User: The target is a carboxymuconolactone decarboxylase family protein from Gammaproteobacteria bacterium, and the binder is a nanobody, numbered sequentially along its chain.
Target sequence: MSWIDATQAPTALEAALAHRPELLARYRAFYGSFWADGLVPRRVLELCRLRVAAIHDCESEWLLRDAEVNLDADEQERLRAGEVEGFTGPERAALALAEQIPYGHHQVTDAQVEVATAAFGEPACVSLLTALAFFDVTCRLRLGLDLPAEPGVLDAPPLSNGALA
Starting nanobody: QVQLQESGGGLVQAGGSLRLSCAASGTINEDNGSGWYRQAPGKERELVAGIVSPSYTNYADSVKGRFTISRDNAKNTVYLQMNSLKPEDTAVYYCAVAEFSSEYVFYFDRYWGQGTQVTVSS

Structure prediction before any mutation:
């Protein structure tokens, strides 16, 4: 933990990555860009992250929450169960991609990519697919490292200032 | 079936401004995607700006900081405010709405307006 900014409360995953400080720095830059650059709506990222965590049964990822996204108990229950009723059309398009990524890229169809592109545009769709793959990675790392499952704040930066929004 | 009618195009000198409007015959809200595309002669249609919610918009890099998309759900209307126009912005501008199926997540309908010409003279 000696290389982590003392003003930030690291997650268990960041604490583990701190054994490789240069890796942690690259992880923060890469993962943080999905949240900070505003290409994919932050709420959409959080919905998808939680759905991927639920698919993996990854409680250590599931118990974390983004500081800026508010989800009620009913929304959380639906995400846990894989029920998309009640989410908007764009949100359902993103969640459909989230359902496929943990099971392998061959199950993501051209039609699913086209729906997500219609909802968010091509640059955002590329970012969303990349983020989904990384949510899968973080779940696998947390499970593989047997990280503790405790409620906490997600290690994602706030949305960048108005120049990026 | 959503019908879209654009207005507000025309001829303007470089550095000028135009405001495009797109009136829809059906509901436009957070449950669908709305946006503006443009097509210059000999080029493919490209996304200019999209809006999902008041707090989520996206822009092509070439127009970021100069164009602003907005939506009035009560009027079922999408707007594109175009400032600091350049000759490179000359194109036919199309309003588009994407309607996402509630039953079939692999399916969407996209509706286009007829287009409105924007010509920016140097």
The structures are computed, and so are the effects, each of which rests on how a structure prediction model scores the interface, not on a measurement. The first mutant is F100W, in the binder's CDR3 loop. Does it lose affinity for the target?

Reply: Yes, some affinity is predicted to be lost. F100W swaps one large aromatic side chain for a larger one, with a ring nitrogen that can form hydrogen bonds. Neither the starting nanobody nor the mutant is placed reliably on the target, so there are no trustworthy contacts to compare and the cause stays open. F100 is kept.

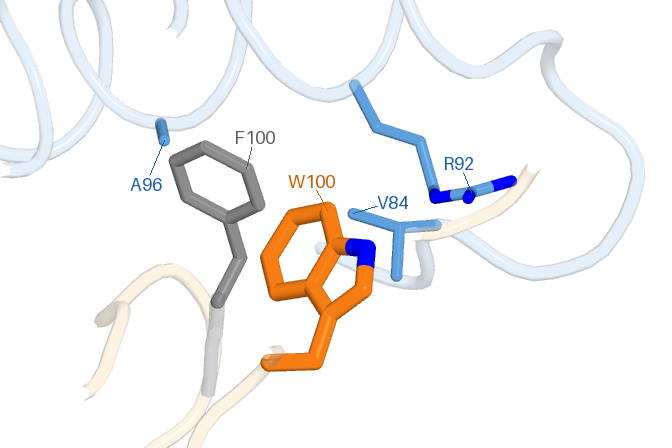
F100W in the binder, with target residues V84, R92 and A96; the old side chain is gray, the new one orange and the target's residues blue. Throughout, dashed lines are the polar contacts of just the one model drawn; the text goes by what most predictions agree on, which may be fewer bonds.

User: Staying at that position, I'd be obliged if you could tell me whether F100Y improves the binder's affinity for the target.

Reply: No, predicted affinity drops. Tyrosine is phenylalanine with a hydroxyl group added, so this substitution keeps the ring and makes its tip polar. Again neither version has a dependable position on the target, and the contacts cannot say why the hydroxyl would hurt. The starting sequence remains the best design so far.

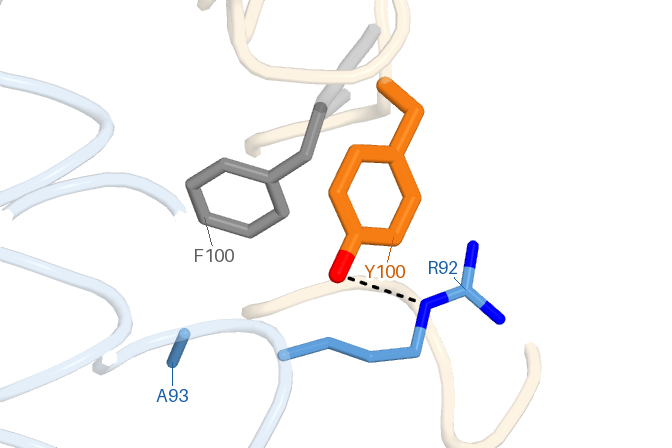
F100Y in the binder, with target residues R92 and A93.

User: Further along CDR3 is F106. Is the F106D mutant a poorer binder of the target than the starting design?

Reply: No, it is predicted to be a far better binder, and D106 is carried forward. The substitution replaces a bulky, greasy ring with a small, negatively charged side chain. The starting design had no reliable pose, so what F106 did is unknown. With D106 the complex settles into a pose that can be read, and D106 itself rests against the target's A111. An alanine offers an acid no charge to pair with, so that contact alone doesn't explain so large a gain. One possible reason is that removing the bulk of F106 lets the rest of the loop fit.

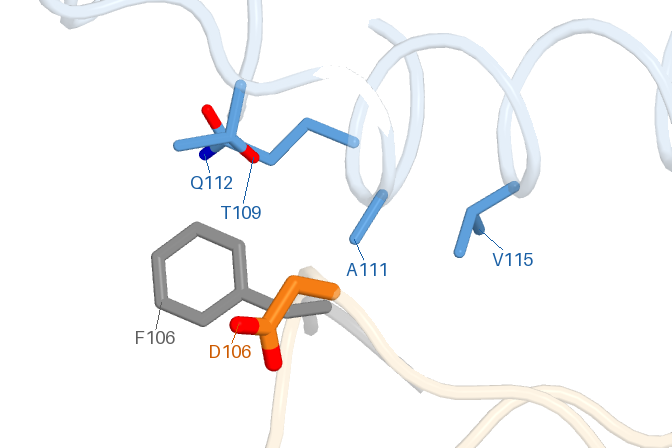
F106D in the binder, with target residues T109, A111, Q112 and V115.

User: With D106 in place, take the double mutant E30R/F108L, which changes CDR1 and CDR3 together. Would it hold the target more firmly?

Reply: No, much less firmly, by the prediction. In the best design so far, E30 makes only marginal contact with the target's T88 and P90, while F108 lies against E114, V115 and A118. In the mutant, neither R30 nor L108 has a reliable position on the target. Leucine is smaller than phenylalanine and has no ring, so it may fill the space beside V115 and A118 less well. But E30R reverses a charge at the same time, and the two effects can't be separated. Both original residues stay.

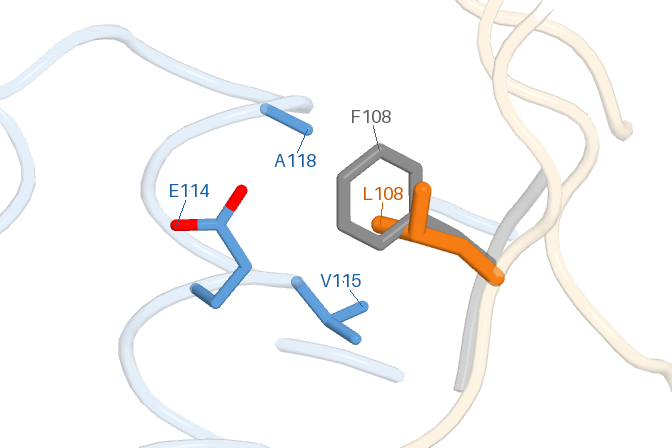
F108L, from the double mutant E30R/F108L, with target residues E114, V115 and A118.

User: V105 is next to the helpful D106. Would V105Q disrupt binding to the target?

Reply: Yes, binding is predicted to be badly disrupted. V105 is a compact, greasy residue that sits against the target's A96. Glutamine is longer and polar, and with it the reliable pose disappears. The likeliest reason is its length, since a longer side chain may not fit where valine does, but with no dependable new contacts this is only an inference. V105 is kept.

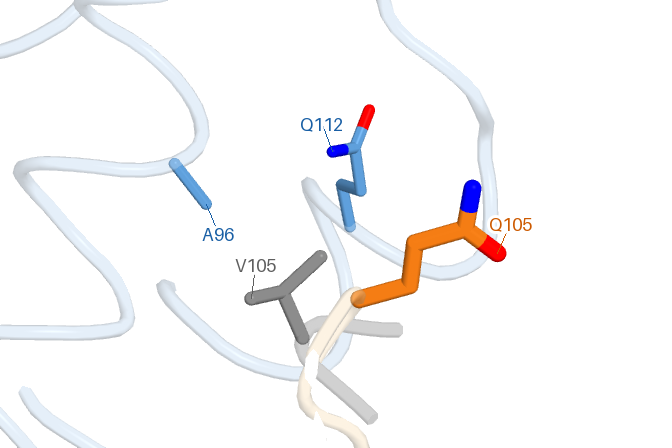
V105Q in the binder, with target residues A96 and Q112.

User: Now to CDR2. Does the Y56F mutant lose affinity for the target?

Reply: No, predicted affinity is essentially preserved. The side chain of Y56 hydrogen-bonds to the backbone of the target's L39 and packs against L39, V40 and P41, which lie in a loop. Phenylalanine lacks the hydroxyl, so that hydrogen bond goes, but F56 still covers the same three residues and also touches F120. Elsewhere, the backbone of the binder's F100 picks up a hydrogen bond to R92. These gains may offset the loss. With no clear advantage, the substitution is not adopted, and Y56 stays.

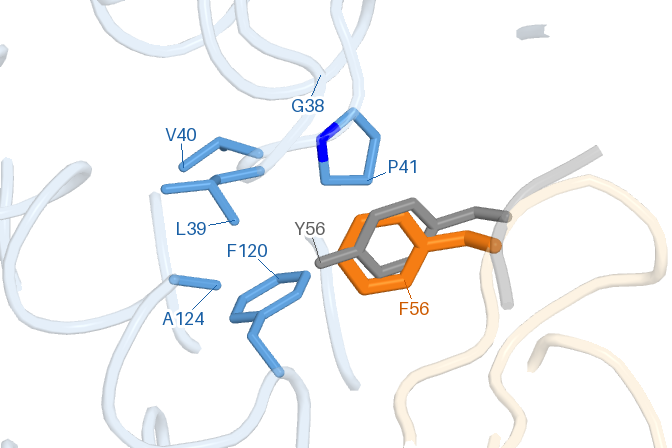
Y56F in the binder, with target residues G38, L39, V40, P41, F120 and A124.

User: Next is another double mutant, E30T/S55I, with one change in CDR1 and one in CDR2. Does it improve the binder's affinity for the target?

Reply: No, predicted affinity falls sharply. E30 has only its slight contact with T88 and P90 to lose, and S55 has no lasting contact with the target at all. The mutant has no reliable pose, so the contacts don't explain the size of the drop. Threonine removes a negative charge and isoleucine puts a greasy side chain where a small polar one was, but nothing here shows which matters. E30 and S55 both stay.

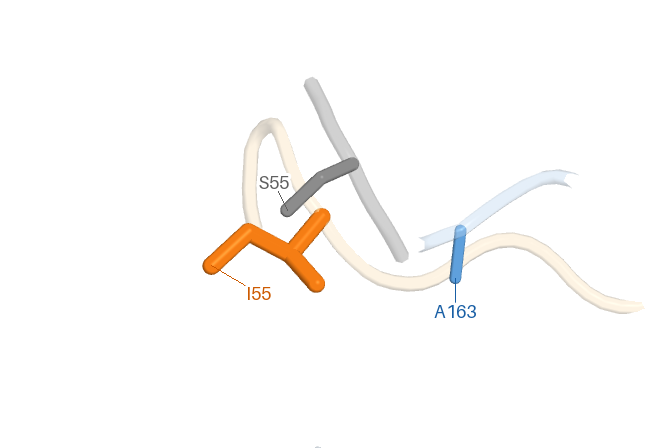
S55I, from the double mutant E30T/S55I, with target residue A163.

User: Consider V52I/A98V, which makes two greasy residues slightly larger, one in CDR2 and one in CDR3. Is this mutant a poorer binder than the best design so far?

Reply: No, it is predicted to be a better binder, and I52 and V98 are both carried forward with D106. V52 packs against the target's P90; I52 keeps that contact and reaches F120 as well. A98 only grazes A118, whereas V98 sits firmly against it. F100 gives up its own contact with A118 in the process. A little more greasy surface against greasy target residues is a plausible reason for the gain, though the two substitutions came together and can't be credited separately.

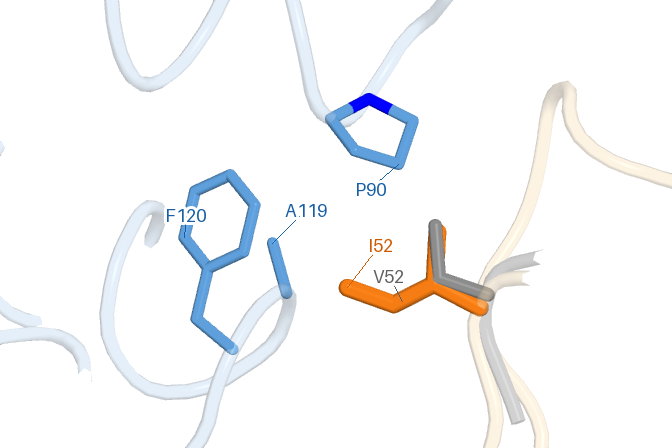
V52I, from the double mutant V52I/A98V, with target residues P90, A119 and F120.

User: Starting from that improved design, would D31M/V105L grip the target more firmly?

Reply: No, far less firmly, by the prediction. D31, in CDR1, forms a salt bridge with the target's R92, and its side chain hydrogen-bonds to the backbone of G89. Methionine has no charge and can do neither. V105 packs on A96, and leucine is a somewhat longer greasy replacement. The mutant has no dependable pose. Losing the charge pairing with R92 is a likely part of the damage, but V105L may contribute too. D31 and V105 remain.

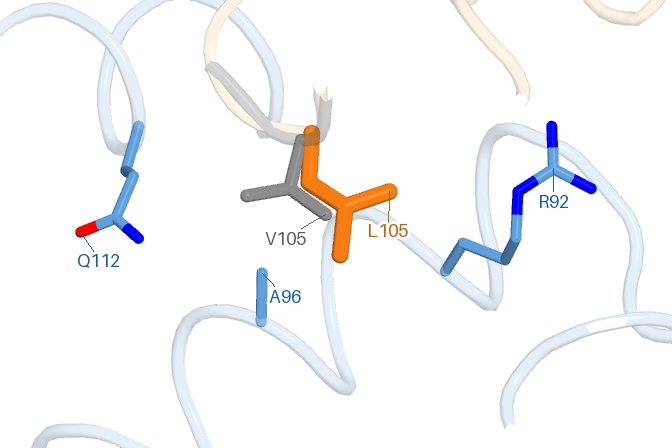
V105L, from the double mutant D31M/V105L, with target residues R92, A96 and Q112.

User: F100Y was tried on the starting nanobody, before there was a readable pose. On the best design so far, would it disrupt binding?

Reply: Yes, severely, according to the prediction. F100 now has clear contacts, packing against the target's G89, P90, V115 and A119. Y100 keeps all four and adds a side-chain hydrogen bond to the backbone of A119. On contacts alone it should do at least as well, so they don't explain the result. Perhaps the polar hydroxyl is poorly suited to such greasy surroundings, and the extra bond doesn't make up for it. F100 stays.

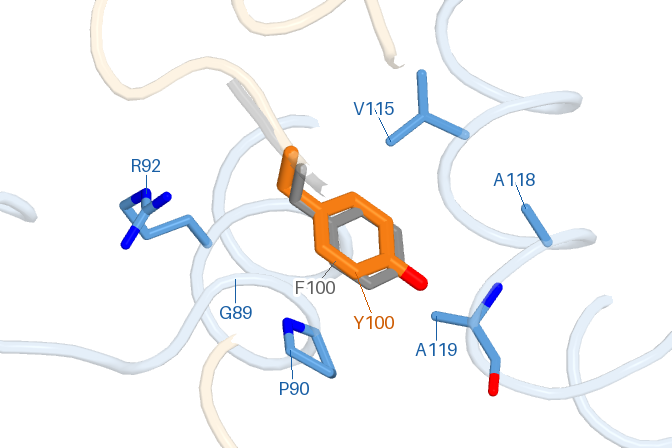
F100Y in the improved binder, with target residues G89, P90, R92, V115, A118 and A119.

User: Back in CDR1, G33 has no side chain. Does the G33T mutant lose affinity for the target?

Reply: No, it is predicted to gain affinity, and T33 joins I52, V98 and D106 in the best design so far. G33 makes no lasting contact with the target. T33 packs against A119, and its side chain hydrogen-bonds to that residue's backbone. Threonine is small and has both a methyl and a hydroxyl group, so it can do both jobs at once, which probably accounts for the improvement.

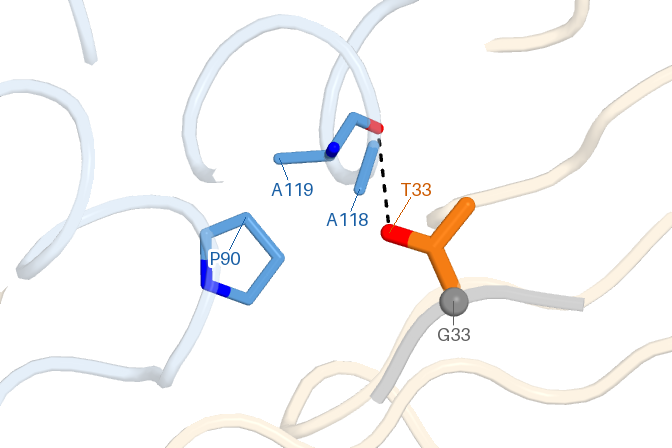
G33T in the binder, with target residues P90, A118 and A119.

User: Returning to position 100, does F100L improve the affinity of this newest design?

Reply: No, predicted affinity drops a long way. L100 still packs against the target's G89, P90 and A119, but contact with V115 is lost. Leucine is greasy like phenylalanine but smaller and without the flat ring, so it probably fills this site less completely. Being greasy is evidently not enough here. F100 is kept.

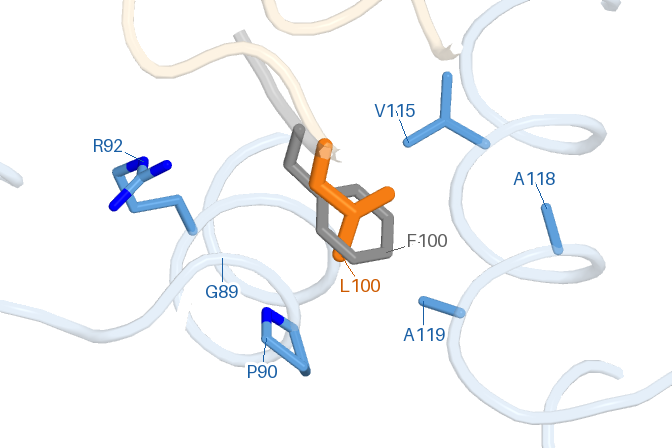
F100L in the binder, with target residues G89, P90, R92, V115, A118 and A119.

User: What about S101D/V105P, both in CDR3? Is that mutant a poorer binder than the best design so far?

Reply: No, it is predicted to be an equivalent binder. The backbone of S101 hydrogen-bonds to the target's R92; in the mutant that bond is gone, and D101 makes only faint contact with R92. P105 rests on A96 just as V105 does. An acid near an arginine could make up for the lost bond through charge attraction, though that is a guess, and the pair was tested only together. Neither substitution is adopted.

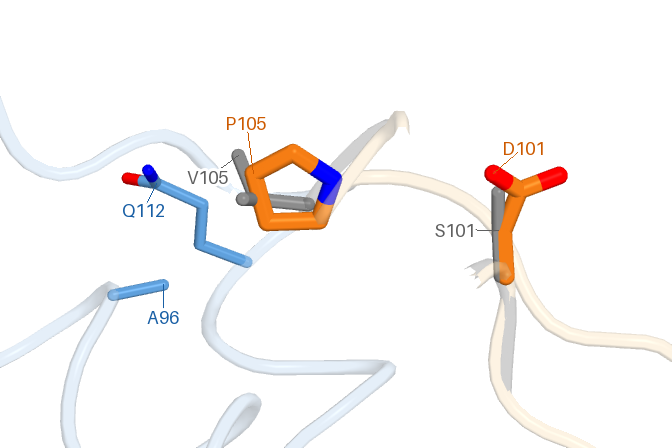
S101D/V105P in the binder, with target residues A96 and Q112.

User: V105N puts a polar side chain at 105 again, a shorter one than glutamine. Would it hold the target more firmly?

Reply: No, about as firmly as before, by the prediction. N105 still packs against A96 and adds a hydrogen bond to the target's Q112, yet the new bond brings no visible benefit. The result does suggest that polarity alone was not what hurt V105Q. Asparagine is one carbon shorter, so length remains the better explanation, with the caution that V105Q was tried on an earlier design. V105 stays.

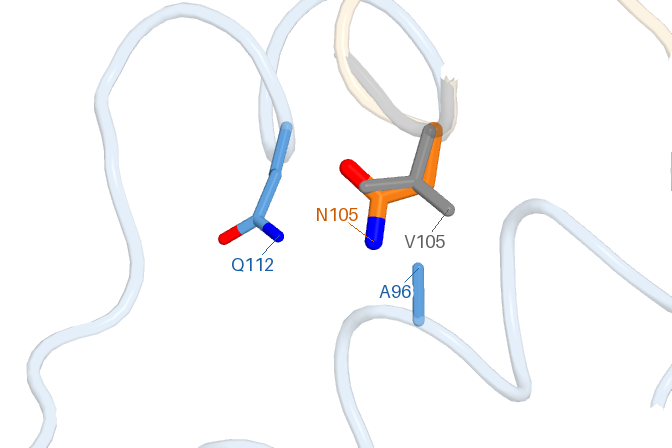
V105N in the binder, with target residues A96 and Q112.

User: And F100W, now on the best design so far: would it disrupt binding to the target?

Reply: Yes, binding is predicted to be heavily disrupted. F100 packs against G89, P90, V115 and A119, and with W100 no reliable pose remains. Tryptophan is bulkier, and a site already filled by phenylalanine may have no room for it. F100 is retained.

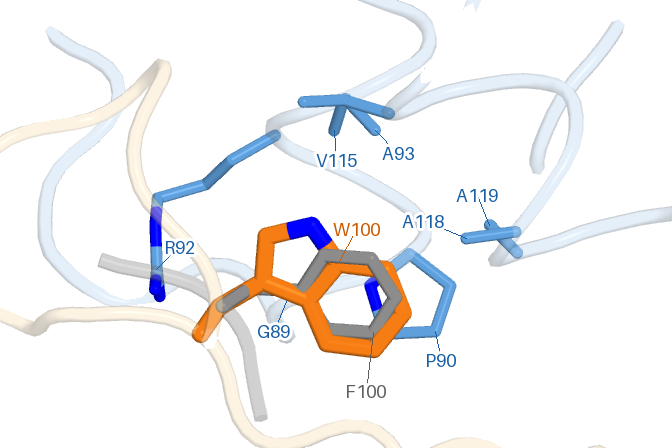
F100W in the improved binder, with target residues G89, P90, R92, A93, V115, A118 and A119.

User: I52 came in with V98. Does enlarging it further, as I52F, lose affinity for the target?

Reply: Yes, some affinity is predicted to be lost. I52 packs against the target's P90 and F120. F52 keeps F120 and touches A119, but leaves P90. Y56 also loses its hydrogen bond to the backbone of L39, although Y56F lost the same bond without harm, so that alone is unlikely to be the cause. More probably, the larger ring fits less well beside P90. I52 is kept.

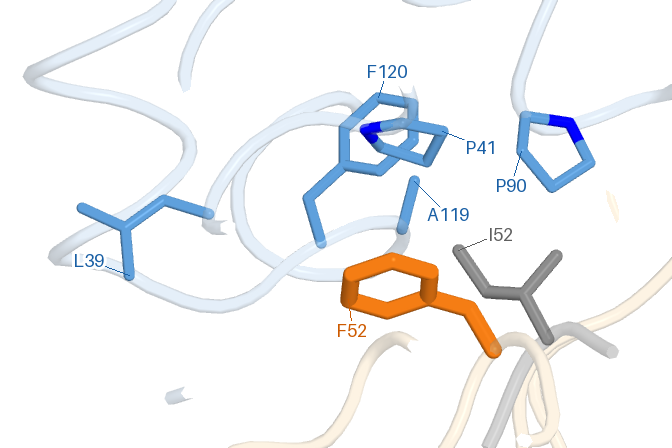
I52F in the binder, with target residues L39, P41, P90, A119 and F120.

User: Which design ends up the best, then?

Reply: It is the one carrying G33T, V52I, A98V and F106D. It is predicted to bind far better than the starting nanobody, and its modelled interface is held with moderate confidence.
Final nanobody: QVQLQESGGGLVQAGGSLRLSCAASGTINEDNTSGWYRQAPGKERELVAGIISPSYTNYADSVKGRFTISRDNAKNTVYLQMNSLKPEDTAVYYCAVVEFSSEYVDYFDRYWGQGTQVTVSS

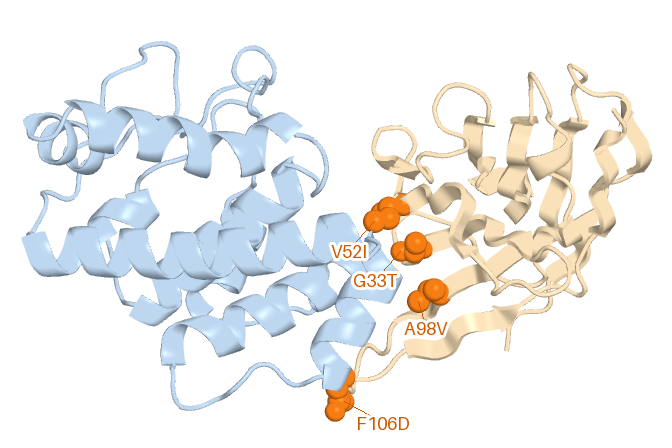
The whole final complex, with the target in pale blue, the binder in pale orange and the side chains that differ from the start as orange spheres.

User: What does this target want from a binder?

Reply: The predictions favor a mostly greasy surface with a few well-placed polar groups. At the centre is F100, against the target's G89, P90, V115 and A119. Tyrosine, tryptophan and leucine all do worse there, so phenylalanine should stay.

Around it, position 52 suits a mid-sized greasy side chain: isoleucine reaches P90 and F120, while phenylalanine is too much. Valine at 98 covers A118, though its benefit was seen only together with I52. F108 lies against E114, V115 and A118 and is best left alone, although its replacement was tested only alongside E30R.

For polar contacts, an acid at 31 pairs with R92, and losing it probably costs a good deal, with the doubt that V105L came with it. A small threonine at 33 suits the backbone and side chain of A119. At 56, an aromatic ring over L39, V40 and P41 seems to matter more than the hydroxyl. N58 also hydrogen-bonds to the backbone of F120, but it was never varied.

Position 105, against A96, tolerates valine, asparagine and, alongside S101D, proline; longer side chains look risky. At 106, aspartate is strongly preferred to phenylalanine, for reasons the contacts don't settle. Changes at E30 are best avoided, though each was tested with a partner. The broader lesson is that an added hydrogen bond is no guarantee of a gain: F100Y and V105N each make one, and neither is predicted to help.